Interviewer: The surface this binder covers has three parts: a strand near the start of the target's chain, a largely apolar loop, and the face of a helix. The target is the WYL domain-containing protein from Actinoplanes, perhaps only one domain of it, and the binder is a nanobody. Both are numbered sequentially along the chains shown.

Target: MRRGVGEATWRYRARVVVEAPADHVRSRLPIPVDVEELGEQRCAFSPGSDHPEMLALYPGMLGADFTVAGAPEVVAVLDRLADRYRRASDASHGRL

Starting nanobody: QVQLQESGGGLVQAGGSLRLSCAASGRAFLFLDLGWYRQAPGKERELVATINNFGSTNYADSVRGRFTIARDNAKNTVYLQMNSLNPEDTAVYYCNAILKHINRPEYYDYWGQGTQVTVSS

Modelled complex:
């Protein structure tokens, strides 16, 4: 049920280009989203949030390669996540 | 779609405590802003407490210090702990969820069926 329309004044915004069809993005995100088709296997969407971690989370849920434009705070989050995942992988090999 | 199901209402004596639960269905729980509202007979529905998807809370002045809202993302459940209850807290309590669109200034609003809380003197 749709109730209202507000002004979105997000502290952070990004353009995310995804190496997948637009329907892939629409089906995998559990929230309403507008997706721009760029080709059969490429699309983009432009999320907003007051938290840059959310702008890394959205593309992280897609299981497809992506790039982020116009959002240095989001790139910083992605860098930290990459380091964390690498450490987790290294530690897990040590316990096999 | 989000569906909300409240539980935990009932009859309690003044000074007592009660814990309401609201289970949410669907894949979107981590993205919901959640809240509790109440409506006494003949009165308008009023805000009791909210908790956004990052855990920040807000309370009506009439319940501040007595009620606590909390969310359990692992169980897709939001709670309202109600302490030091008085007869003026008697109402139907409704769970509410708001899901914001990612790109557009639109949102979707969901409500449970309500659970009765009755505080006897």
């Amino acid at each position: 049920m749709r109730r209202g329309v507000g002004e979105a004044t997000w502290r952070y915004r990004a353009r995310v280009v995804v190496e997948a069809p637009a329907d892939h993005v629409r089906s995998r995100l559990p929230i309403p989203v507008d997706v721009e088709e760029l080709g059969e296997q490429r699309c983009a969407f432009s999320p907003g949030s007051d938290h840059p971690e959310m702008l890394a989370l959205y593309p992280g849920m897609l299981g497809a390669d992506f790039t982020v434009a116009g959002a240095p705070e989001v790139v910083a989050v992605l860098d930290r996540l990459a380091d964390r995942y690498r450490r987790a992988s290294d530690a897990s090999h040590g316990r096999l | 779609q989000v569906q909300l199901q409240e539980s935990g209402g009932g009859l309690v004596q003044a000074g007592g405590s009660l814990r309401l639960s609201c289970a949410a269905s669907g894949r979107a729980f981590l993205f919901l802003d959640l809240g509790w509202y109440r409506q006494a007979p003949g009165k308008e529905r009023e805000l009791v407490a909210t908790i956004n998807n990052f855990g920040s809370t807000n309370y009506a002045d009439s319940v501040r210090g007595r009620f606590t809202i909390a969310r359990d993302n692992a169980k897709n459940t939001v709670y309202l702990q109600m302490n030091s209850l008085n007869p003026e807290d008697t109402a139907v309590y409704y769970c509410n969820a708001i899901l914001k669109h990612i790109n557009r200034p639109e949102y979707y609003d969901y409500w449970g069926q309500g659970t009765q809380v009755t505080v006897s003197s």

How does the starting template sit on that surface?

Designer: Everything here is computed: the complexes are models, and each effect on binding is a prediction scored from them, not a measurement. In the model, the binder's long CDR3 does most of the work. Its I102 sits among the target's L29, I31, V33, P47 and Y58, its R104 forms a salt bridge with the target's D34, and the backbones of its P105 and Y107 pair with the target's G6 and G4. From CDR1, F31 reaches the target's loop and helix; from CDR2, F54 meets H51 and M54.

Interviewer: Take L30S+L99E, one substitution in CDR1 and one in CDR3. Stronger binder, weaker binder, or no change?

Designer: Weaker, by a wide margin, in the predictions; the template stays as it is. The binder's L30 has no steady contact with the target, while L99 lies against the target's I31 and P32. With both substitutions the model no longer settles on a reliable interface. A likely reason is that glutamate puts a negative charge against an apolar patch, but the pair was not separated.

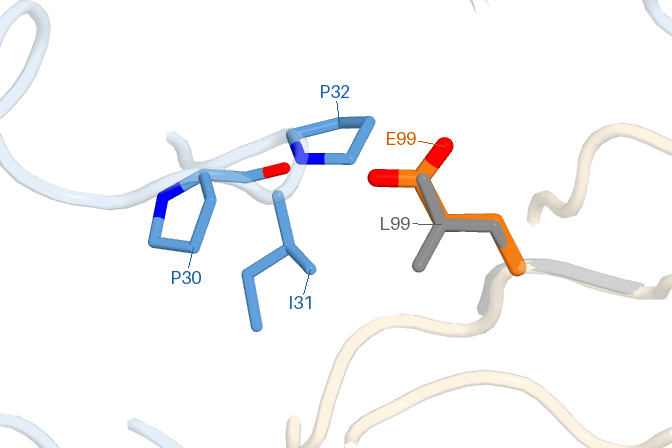
L99E beside the target's P30, I31 and P32, with the variant laid onto the earlier pose; the old side chain is gray, the new one orange and the target's residues blue. These views use one predicted model apiece and draw its polar contacts as dashes; the discussion ignores those that don't recur across predictions.

Interviewer: Now F54P, in CDR2. How would you characterise its effect on binding?

Designer: Unfavourable: binding is predicted to suffer, so F54 stays. In the template, the binder's F54 rests on the target's H51 and M54. With proline there, the interface is no longer placed dependably. I infer that the small proline ring cannot replace the broad aromatic surface.

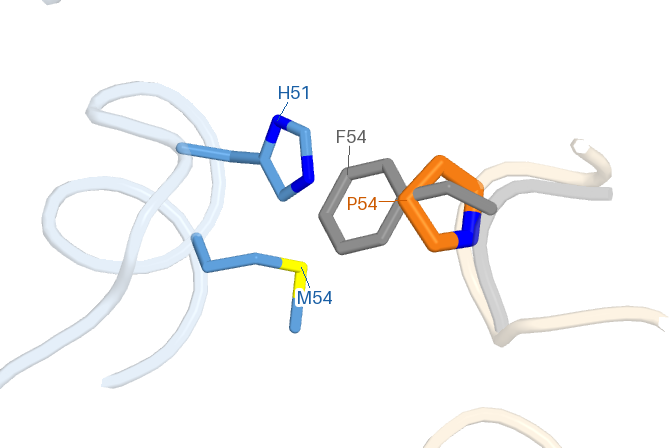
F54P beside the target's H51 and M54.

Interviewer: Does N103V+Y107Q, both in CDR3, make this a better binder?

Designer: No, a worse one by prediction, and neither substitution is kept. The side chain of the binder's N103 hydrogen-bonds to the backbone of the target's D34, while Y107 pairs backbone to backbone with G4 and also touches it. The variant has no trustworthy interface. Valine's side chain cannot form a hydrogen bond, which probably matters, but the two changes cannot be told apart.

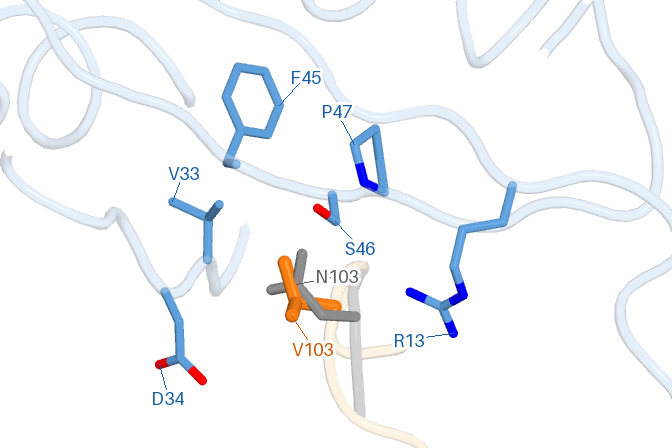
N103V beside the target's R13, V33, D34, F45, S46 and P47.

Interviewer: Hypothetically, would D109Q, towards the end of CDR3, make the binder worse or better?

Designer: Neither; the prediction is about level, and the template keeps D109. The aspartate makes only slight contact with the target's M1. Glutamine at 109 gains a backbone-to-backbone hydrogen bond with the target's R2. The contacts don't explain why that extra bond brings no predicted benefit.

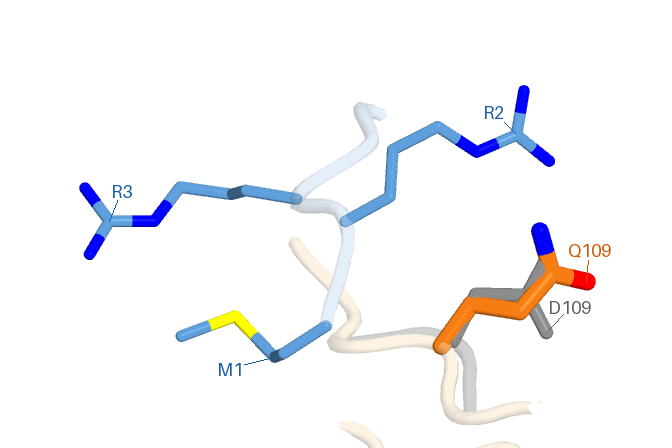
D109Q beside the target's M1, R2 and R3.

Interviewer: Next, A28I+Y107P, in CDR1 and CDR3. Which bin: stronger, weaker or unchanged?

Designer: Weaker, and far so, in the predictions; both are dropped. The binder's A28 only grazes the target's P30, but Y107 pairs through its backbone with G4. The model finds no dependable interface for the variant. Proline has no backbone N–H and stiffens the chain, so it may well disturb that pairing, although A28I came along with it.

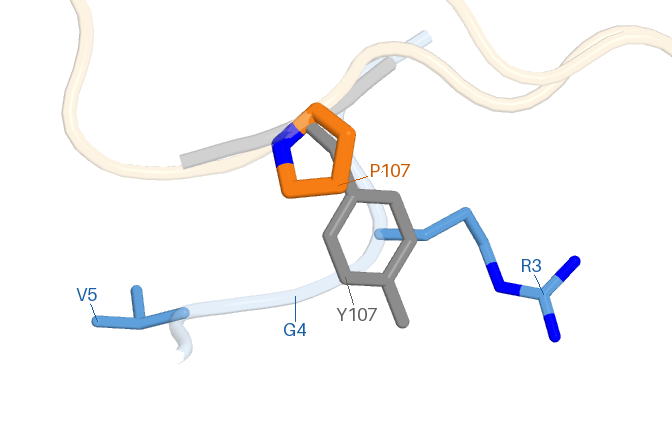
Y107P beside the target's R3, G4 and V5, with the variant laid onto the earlier pose.

Interviewer: What is the effect of I102V, in the middle of CDR3?

Designer: Favourable: binding is predicted to improve, and V102 enters the template. Isoleucine touched the target's L29, I31, V33, P47 and Y58, with a backbone-to-backbone hydrogen bond to P32. Valine gives up L29 but reaches P32 and F45, and its backbone now bonds with G48 as well as P32. My inference is that a slightly smaller apolar side chain lets the loop settle closer.

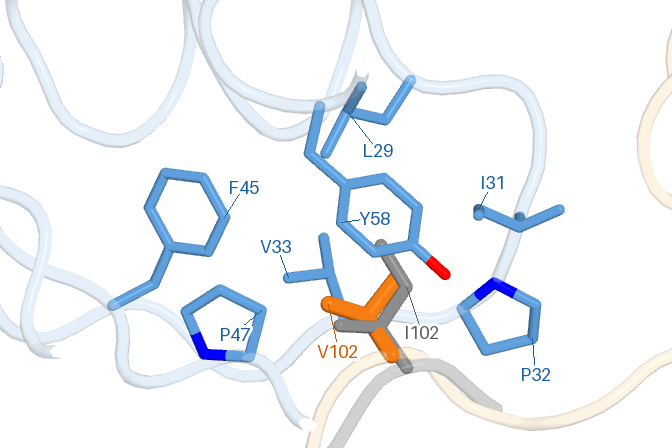
I102V beside the target's L29, I31, P32, V33, F45, P47 and Y58.

Interviewer: With V102 in the template, does V102T+Y107I make it a better binder?

Designer: No, a worse one, the models predict, so V102 and Y107 remain. Threonine at 102 keeps both backbone bonds and adds a side-chain hydrogen bond to the backbone of the target's P32, but it loses its packing against P32, F45 and P47. Isoleucine at 107 touches only G6, where tyrosine also touched G4 and V5. Threonine's polar hydroxyl probably suits this apolar pocket less well, though the loss cannot be pinned on either change.

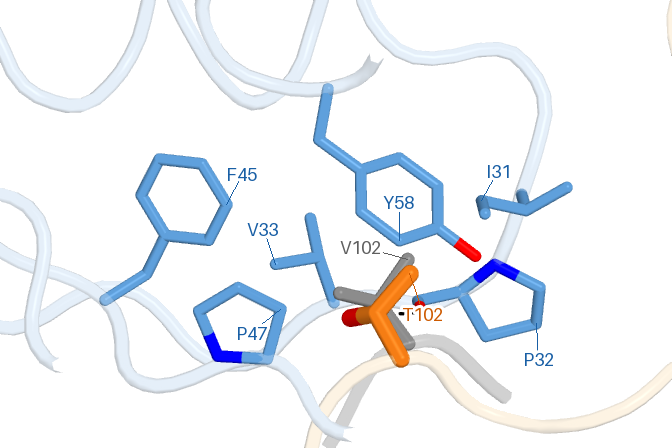
V102T beside the target's I31, P32, V33, F45, P47 and Y58.

Interviewer: Hypothetically, is H101Y, in CDR3, worse or better for binding?

Designer: Much worse, according to the prediction; H101 stays. The binder's histidine lies against the target's P32 and V33, and once it becomes tyrosine the modelled interface is no longer reliable. Tyrosine is bulkier, so crowding is a plausible cause.

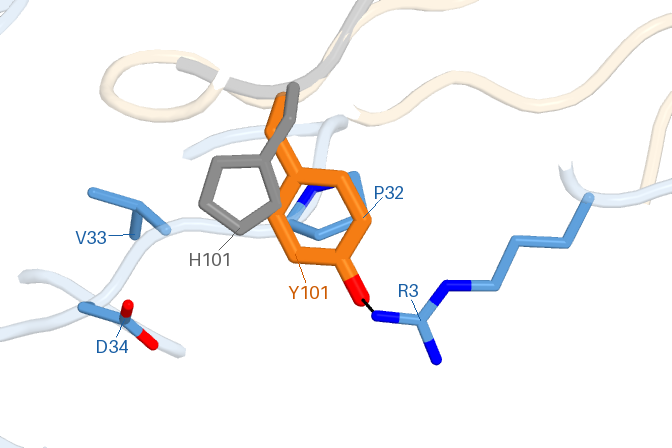
H101Y beside the target's R3, P32, V33 and D34.

Interviewer: N53P+V102I changes CDR2 and puts isoleucine back in CDR3. Stronger, weaker or no change?

Designer: Weaker, by prediction, so N53 and V102 stay. Proline at 53 actually rests more firmly on the target's M54. Isoleucine regains L29, loses its packing on P32 and keeps both backbone bonds. These contacts look about as full as before, so they don't explain the drop. It does agree with the earlier preference for valine at 102, but N53P could be contributing.

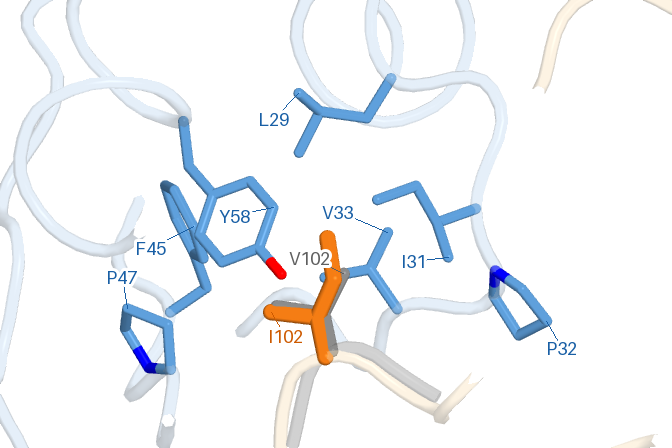
V102I beside the target's L29, I31, P32, V33, F45, P47 and Y58.

Interviewer: Characterise R27F+Y110E, at the start of CDR1 and the end of CDR3.

Designer: Strongly unfavourable: binding is predicted to suffer badly, and the template is untouched. The binder's R27 rests on the target's P30, and Y110 on M1. Neither replacement has a dependable position in the model. Glutamate swaps an aromatic ring for a negative charge beside an apolar methionine, a probable handicap, but R27F may be as much to blame.

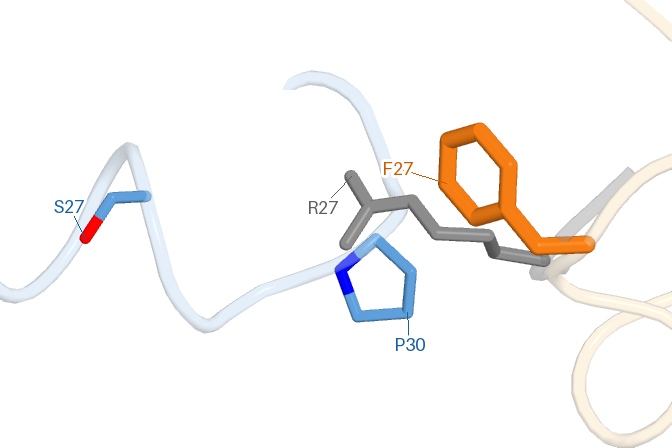
R27F beside the target's S27 and P30.

Interviewer: Does K100P+N103T, both in CDR3, make this a better binder?

Designer: Yes, it does, in the predictions, and both substitutions join the template. The binder's K100 leaves the target's W10, and P100 makes only light contact with I31, P32 and Y58. At 103, asparagine's side chain bonded to the backbone of D34 and its own backbone to R13. Threonine keeps the first bond, loses the second, adds another to D34 and touches F45 and S46. Nearby, P105 now pairs with A8 and Y107 with G6, while E106 loses its salt bridge with R3. A stiffer loop from proline is a possible reason, but the pair alone cannot show which change helps.

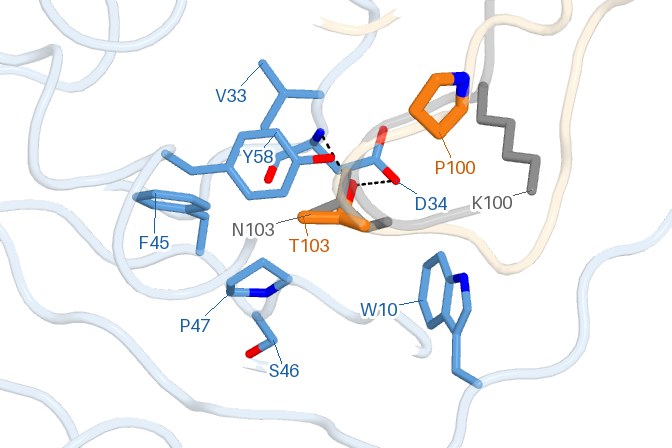
K100P and N103T beside the target's W10, V33, D34, F45, S46, P47 and Y58.

Interviewer: Then T103N, on that new template: hypothetically worse or better?

Designer: Neither; predicted binding is about the same, and T103 stays. Asparagine keeps its side-chain bond to the backbone of the target's D34 but loses the additional bond to D34 and the contacts with F45 and S46. The backbone bonds from P105 to A8 and from Y107 to G6 go too. Both side chains can hydrogen-bond here, which may be what counts. It also suggests that K100P, more than N103T, lay behind the previous gain, though K100P was never tried alone.

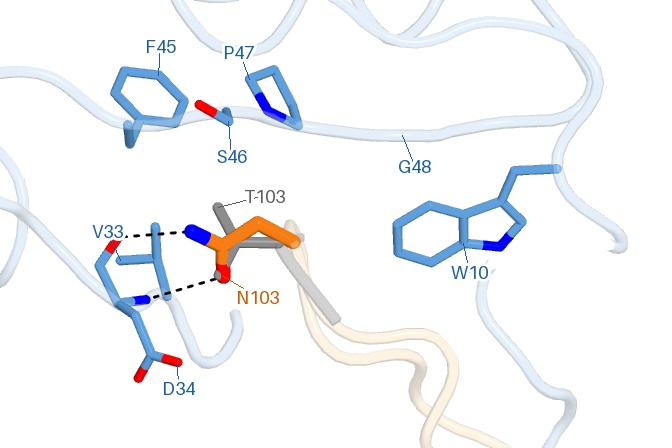
T103N beside the target's W10, V33, D34, F45, S46, P47 and G48.

Interviewer: Which bin for F31L+Y108K, in CDR1 and CDR3?

Designer: Weaker binder, and far weaker in the predictions; neither is carried forward. The binder's F31 covers the target's P30, I31, M54, Y58 and M61, while Y108 lies on V5 and P32. The variant's interface cannot be modelled reliably. Leucine lacks the aromatic ring, and lysine brings a charge to an apolar spot; either could be the cause.

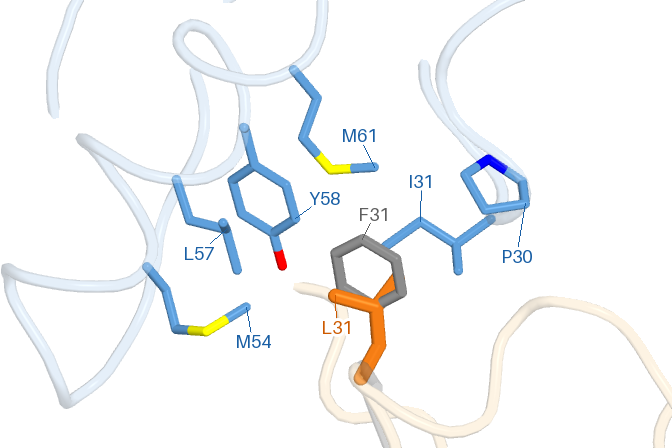
F31L beside the target's P30, I31, M54, L57, Y58 and M61, with the variant laid onto the earlier pose.

Interviewer: How about the effect of R104W+P105V, neighbours in CDR3?

Designer: Unfavourable, and heavily so: binding is predicted to collapse, and the template keeps R104 and P105. The arginine forms a salt bridge with the target's D34. The proline pairs by backbone with A8 and touches W10. Neither new residue has a dependable placement. Tryptophan carries no charge to answer D34, a likely part of the loss, though P105V is not ruled out.

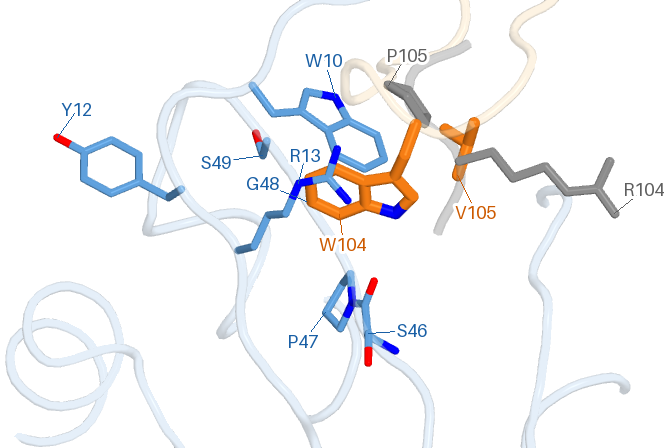
R104W and P105V beside the target's W10, Y12, R13, S46, P47, G48 and S49, with the variant laid onto the earlier pose.

Interviewer: Does R104M+Y110V, again in CDR3, make a better binder?

Designer: No, a far worse one by prediction, so both originals stay. The binder's R104 again has its salt bridge with the target's D34 to lose, whereas Y110 touches R2 and R3 only lightly in this template. No reliable interface comes out of the model. Methionine is long but uncharged, so the missing positive charge is my first suspect, with Y110V as a possible accomplice.

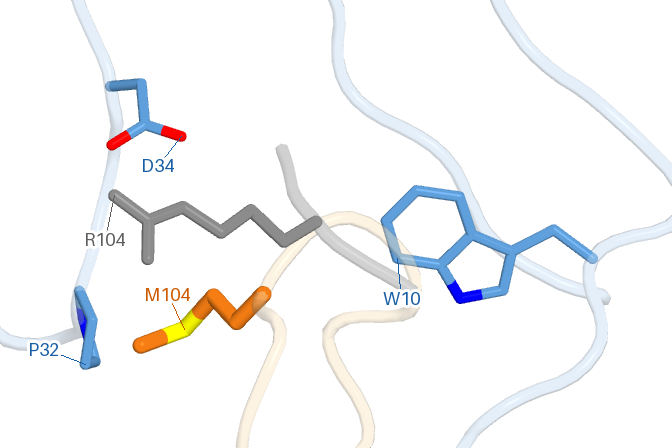
R104M beside the target's W10, P32 and D34, with the variant laid onto the earlier pose.

Interviewer: Hypothetically, would L99F+D109G, at either end of CDR3, be worse or better?

Designer: Far worse, the models predict, and the template does not change. The binder's L99 sits on the target's I31. D109 pairs by backbone with G4, and its side chain also hydrogen-bonds to G4's backbone. The variant has no dependable interface. Glycine has no side chain and makes the loop more flexible, which may hurt, but L99F is not cleared.

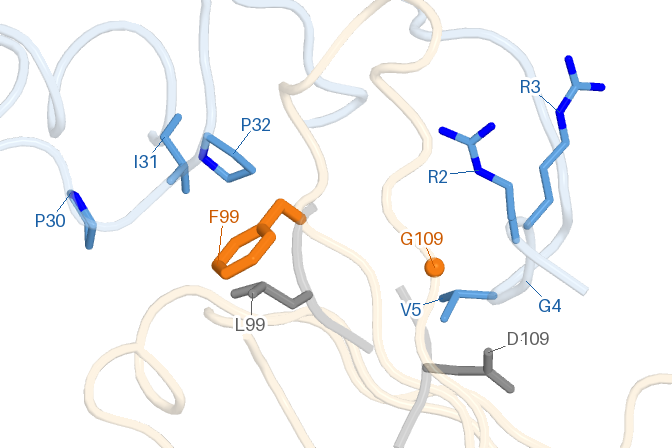
L99F and D109G beside the target's R2, R3, G4, V5, P30, I31 and P32.

Interviewer: Sort L99H+Y108F, in the same loop: stronger, weaker or no change?

Designer: Stronger binder, by prediction, and both substitutions enter the template. Histidine at 99 still lies against the target's I31, just as leucine did. Phenylalanine at 108 keeps P32 and exchanges V5 for M1, while P100 now rests on I31. Losing tyrosine's hydroxyl plausibly suits these apolar neighbours, but the gain belongs to the pair.

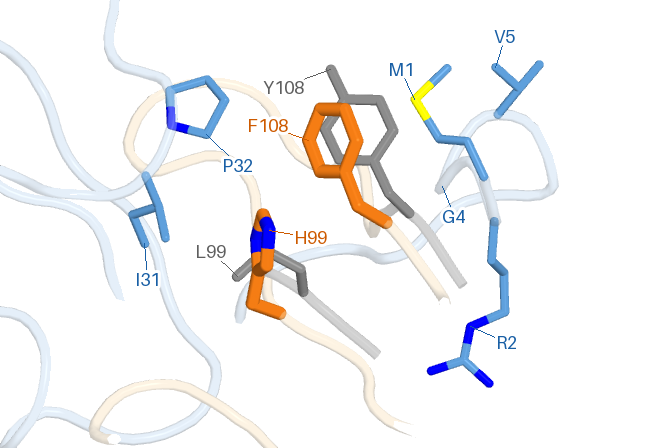
L99H and Y108F beside the target's M1, R2, G4, V5, I31 and P32.

Interviewer: And the effect of H101V on this template?

Designer: Unfavourable: a large predicted loss, so H101 stays. Here the histidine's side chain hydrogen-bonds to the backbone of the target's P32 and lies against P32 and V33. With valine the model has no reliable interface. Valine is apolar and cannot make that side-chain bond, the likeliest reason. Since bulkier tyrosine also failed here, the position seems to need both histidine's polarity and its moderate size.

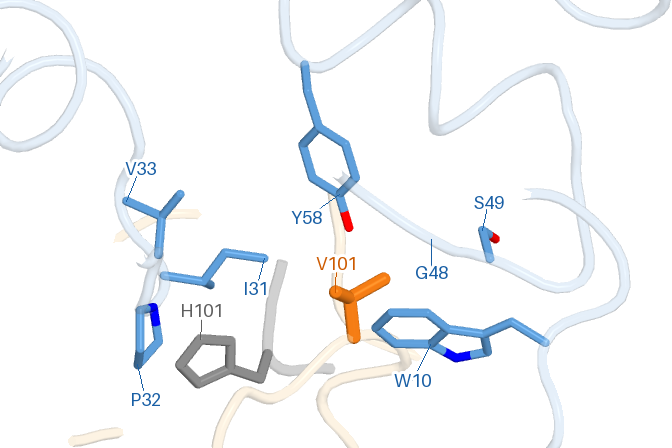
H101V beside the target's W10, I31, P32, V33, G48, S49 and Y58, with the variant laid onto the earlier pose.

Interviewer: Does D109W, back near the end of CDR3, make this a better binder?

Designer: Yes, it does, the prediction says, and W109 joins the template. The aspartate has no steady contact with the target in this template. Tryptophan covers the target's R2, R3, G4 and V5, and pairs by backbone with G4. Further gains appear around it: the binder's Q1 hydrogen-bonds to R3, and W111 pairs by backbone with R2. F31 gives up its contact with L57. The large aromatic surface probably explains the improvement.

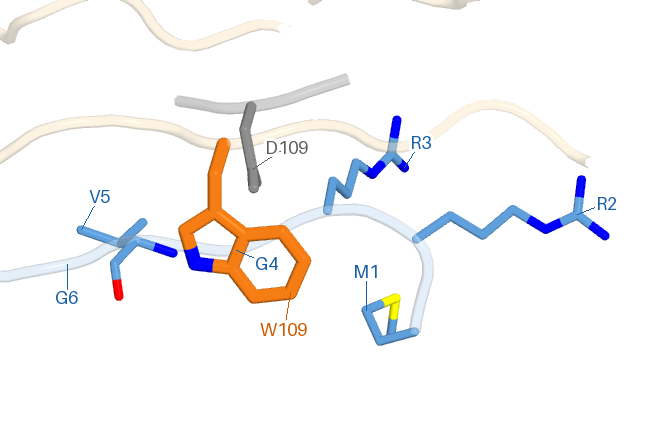
D109W beside the target's M1, R2, R3, G4, V5 and G6.

Interviewer: So which design stands as the overall best?

Designer: The template carrying L99H, K100P, I102V, N103T, Y108F and D109W. It is predicted to bind far better than the starting nanobody, through a well-defined modelled interface. Whether it really binds is unknown.

Final nanobody: QVQLQESGGGLVQAGGSLRLSCAASGRAFLFLDLGWYRQAPGKERELVATINNFGSTNYADSVRGRFTIARDNAKNTVYLQMNSLNPEDTAVYYCNAIHPHVTRPEYFWYWGQGTQVTVSS

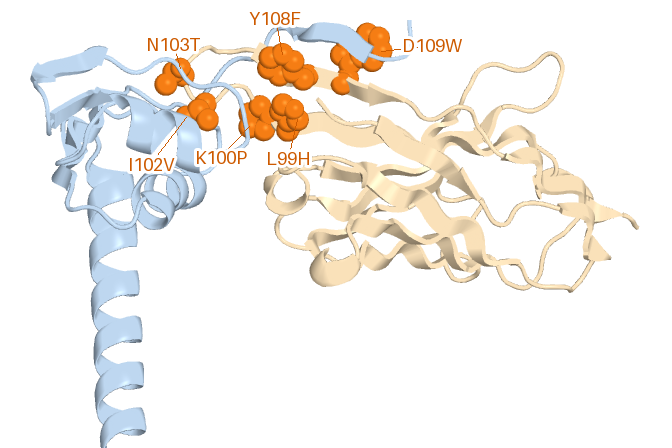
The whole final complex, with the target in pale blue, the binder in pale orange and the side chains that differ from the start as orange spheres.

Interviewer: What, then, does this target want from a binder?

Designer: The predictions favor a CDR3 that matches each part of the surface. Position 102 faces the apolar pocket around the target's I31, V33, F45, P47 and Y58, and wants a compact apolar side chain: valine beats isoleucine, and threonine looks poorer, though it was tried only alongside another change. Position 101 wants histidine; both tyrosine and valine are predicted to be far worse. Position 104 should keep its positive charge opposite D34, since both uncharged replacements came with heavy losses, each in a pair. At 103, threonine and asparagine serve about equally well, and both can hydrogen-bond to D34.

Along the target's first strand, a broad aromatic at 109 is favored: tryptophan improves on aspartate, while glutamine changes nothing. Phenylalanine at 108 and histidine at 99 came in together, so their separate worth is open, as is that of proline at 100. Position 107 pairs through its backbone, and every variant there came with a loss, always in company, so tyrosine is the safer choice.

Outside CDR3, keep F54 against H51 and M54, and preferably F31 over the loop and helix. What to avoid is a negative charge near I31 and P32, a lysine at 108, and proline at 54 or 107. Of these, only F54P was tested alone; the others are cautions drawn from combined changes.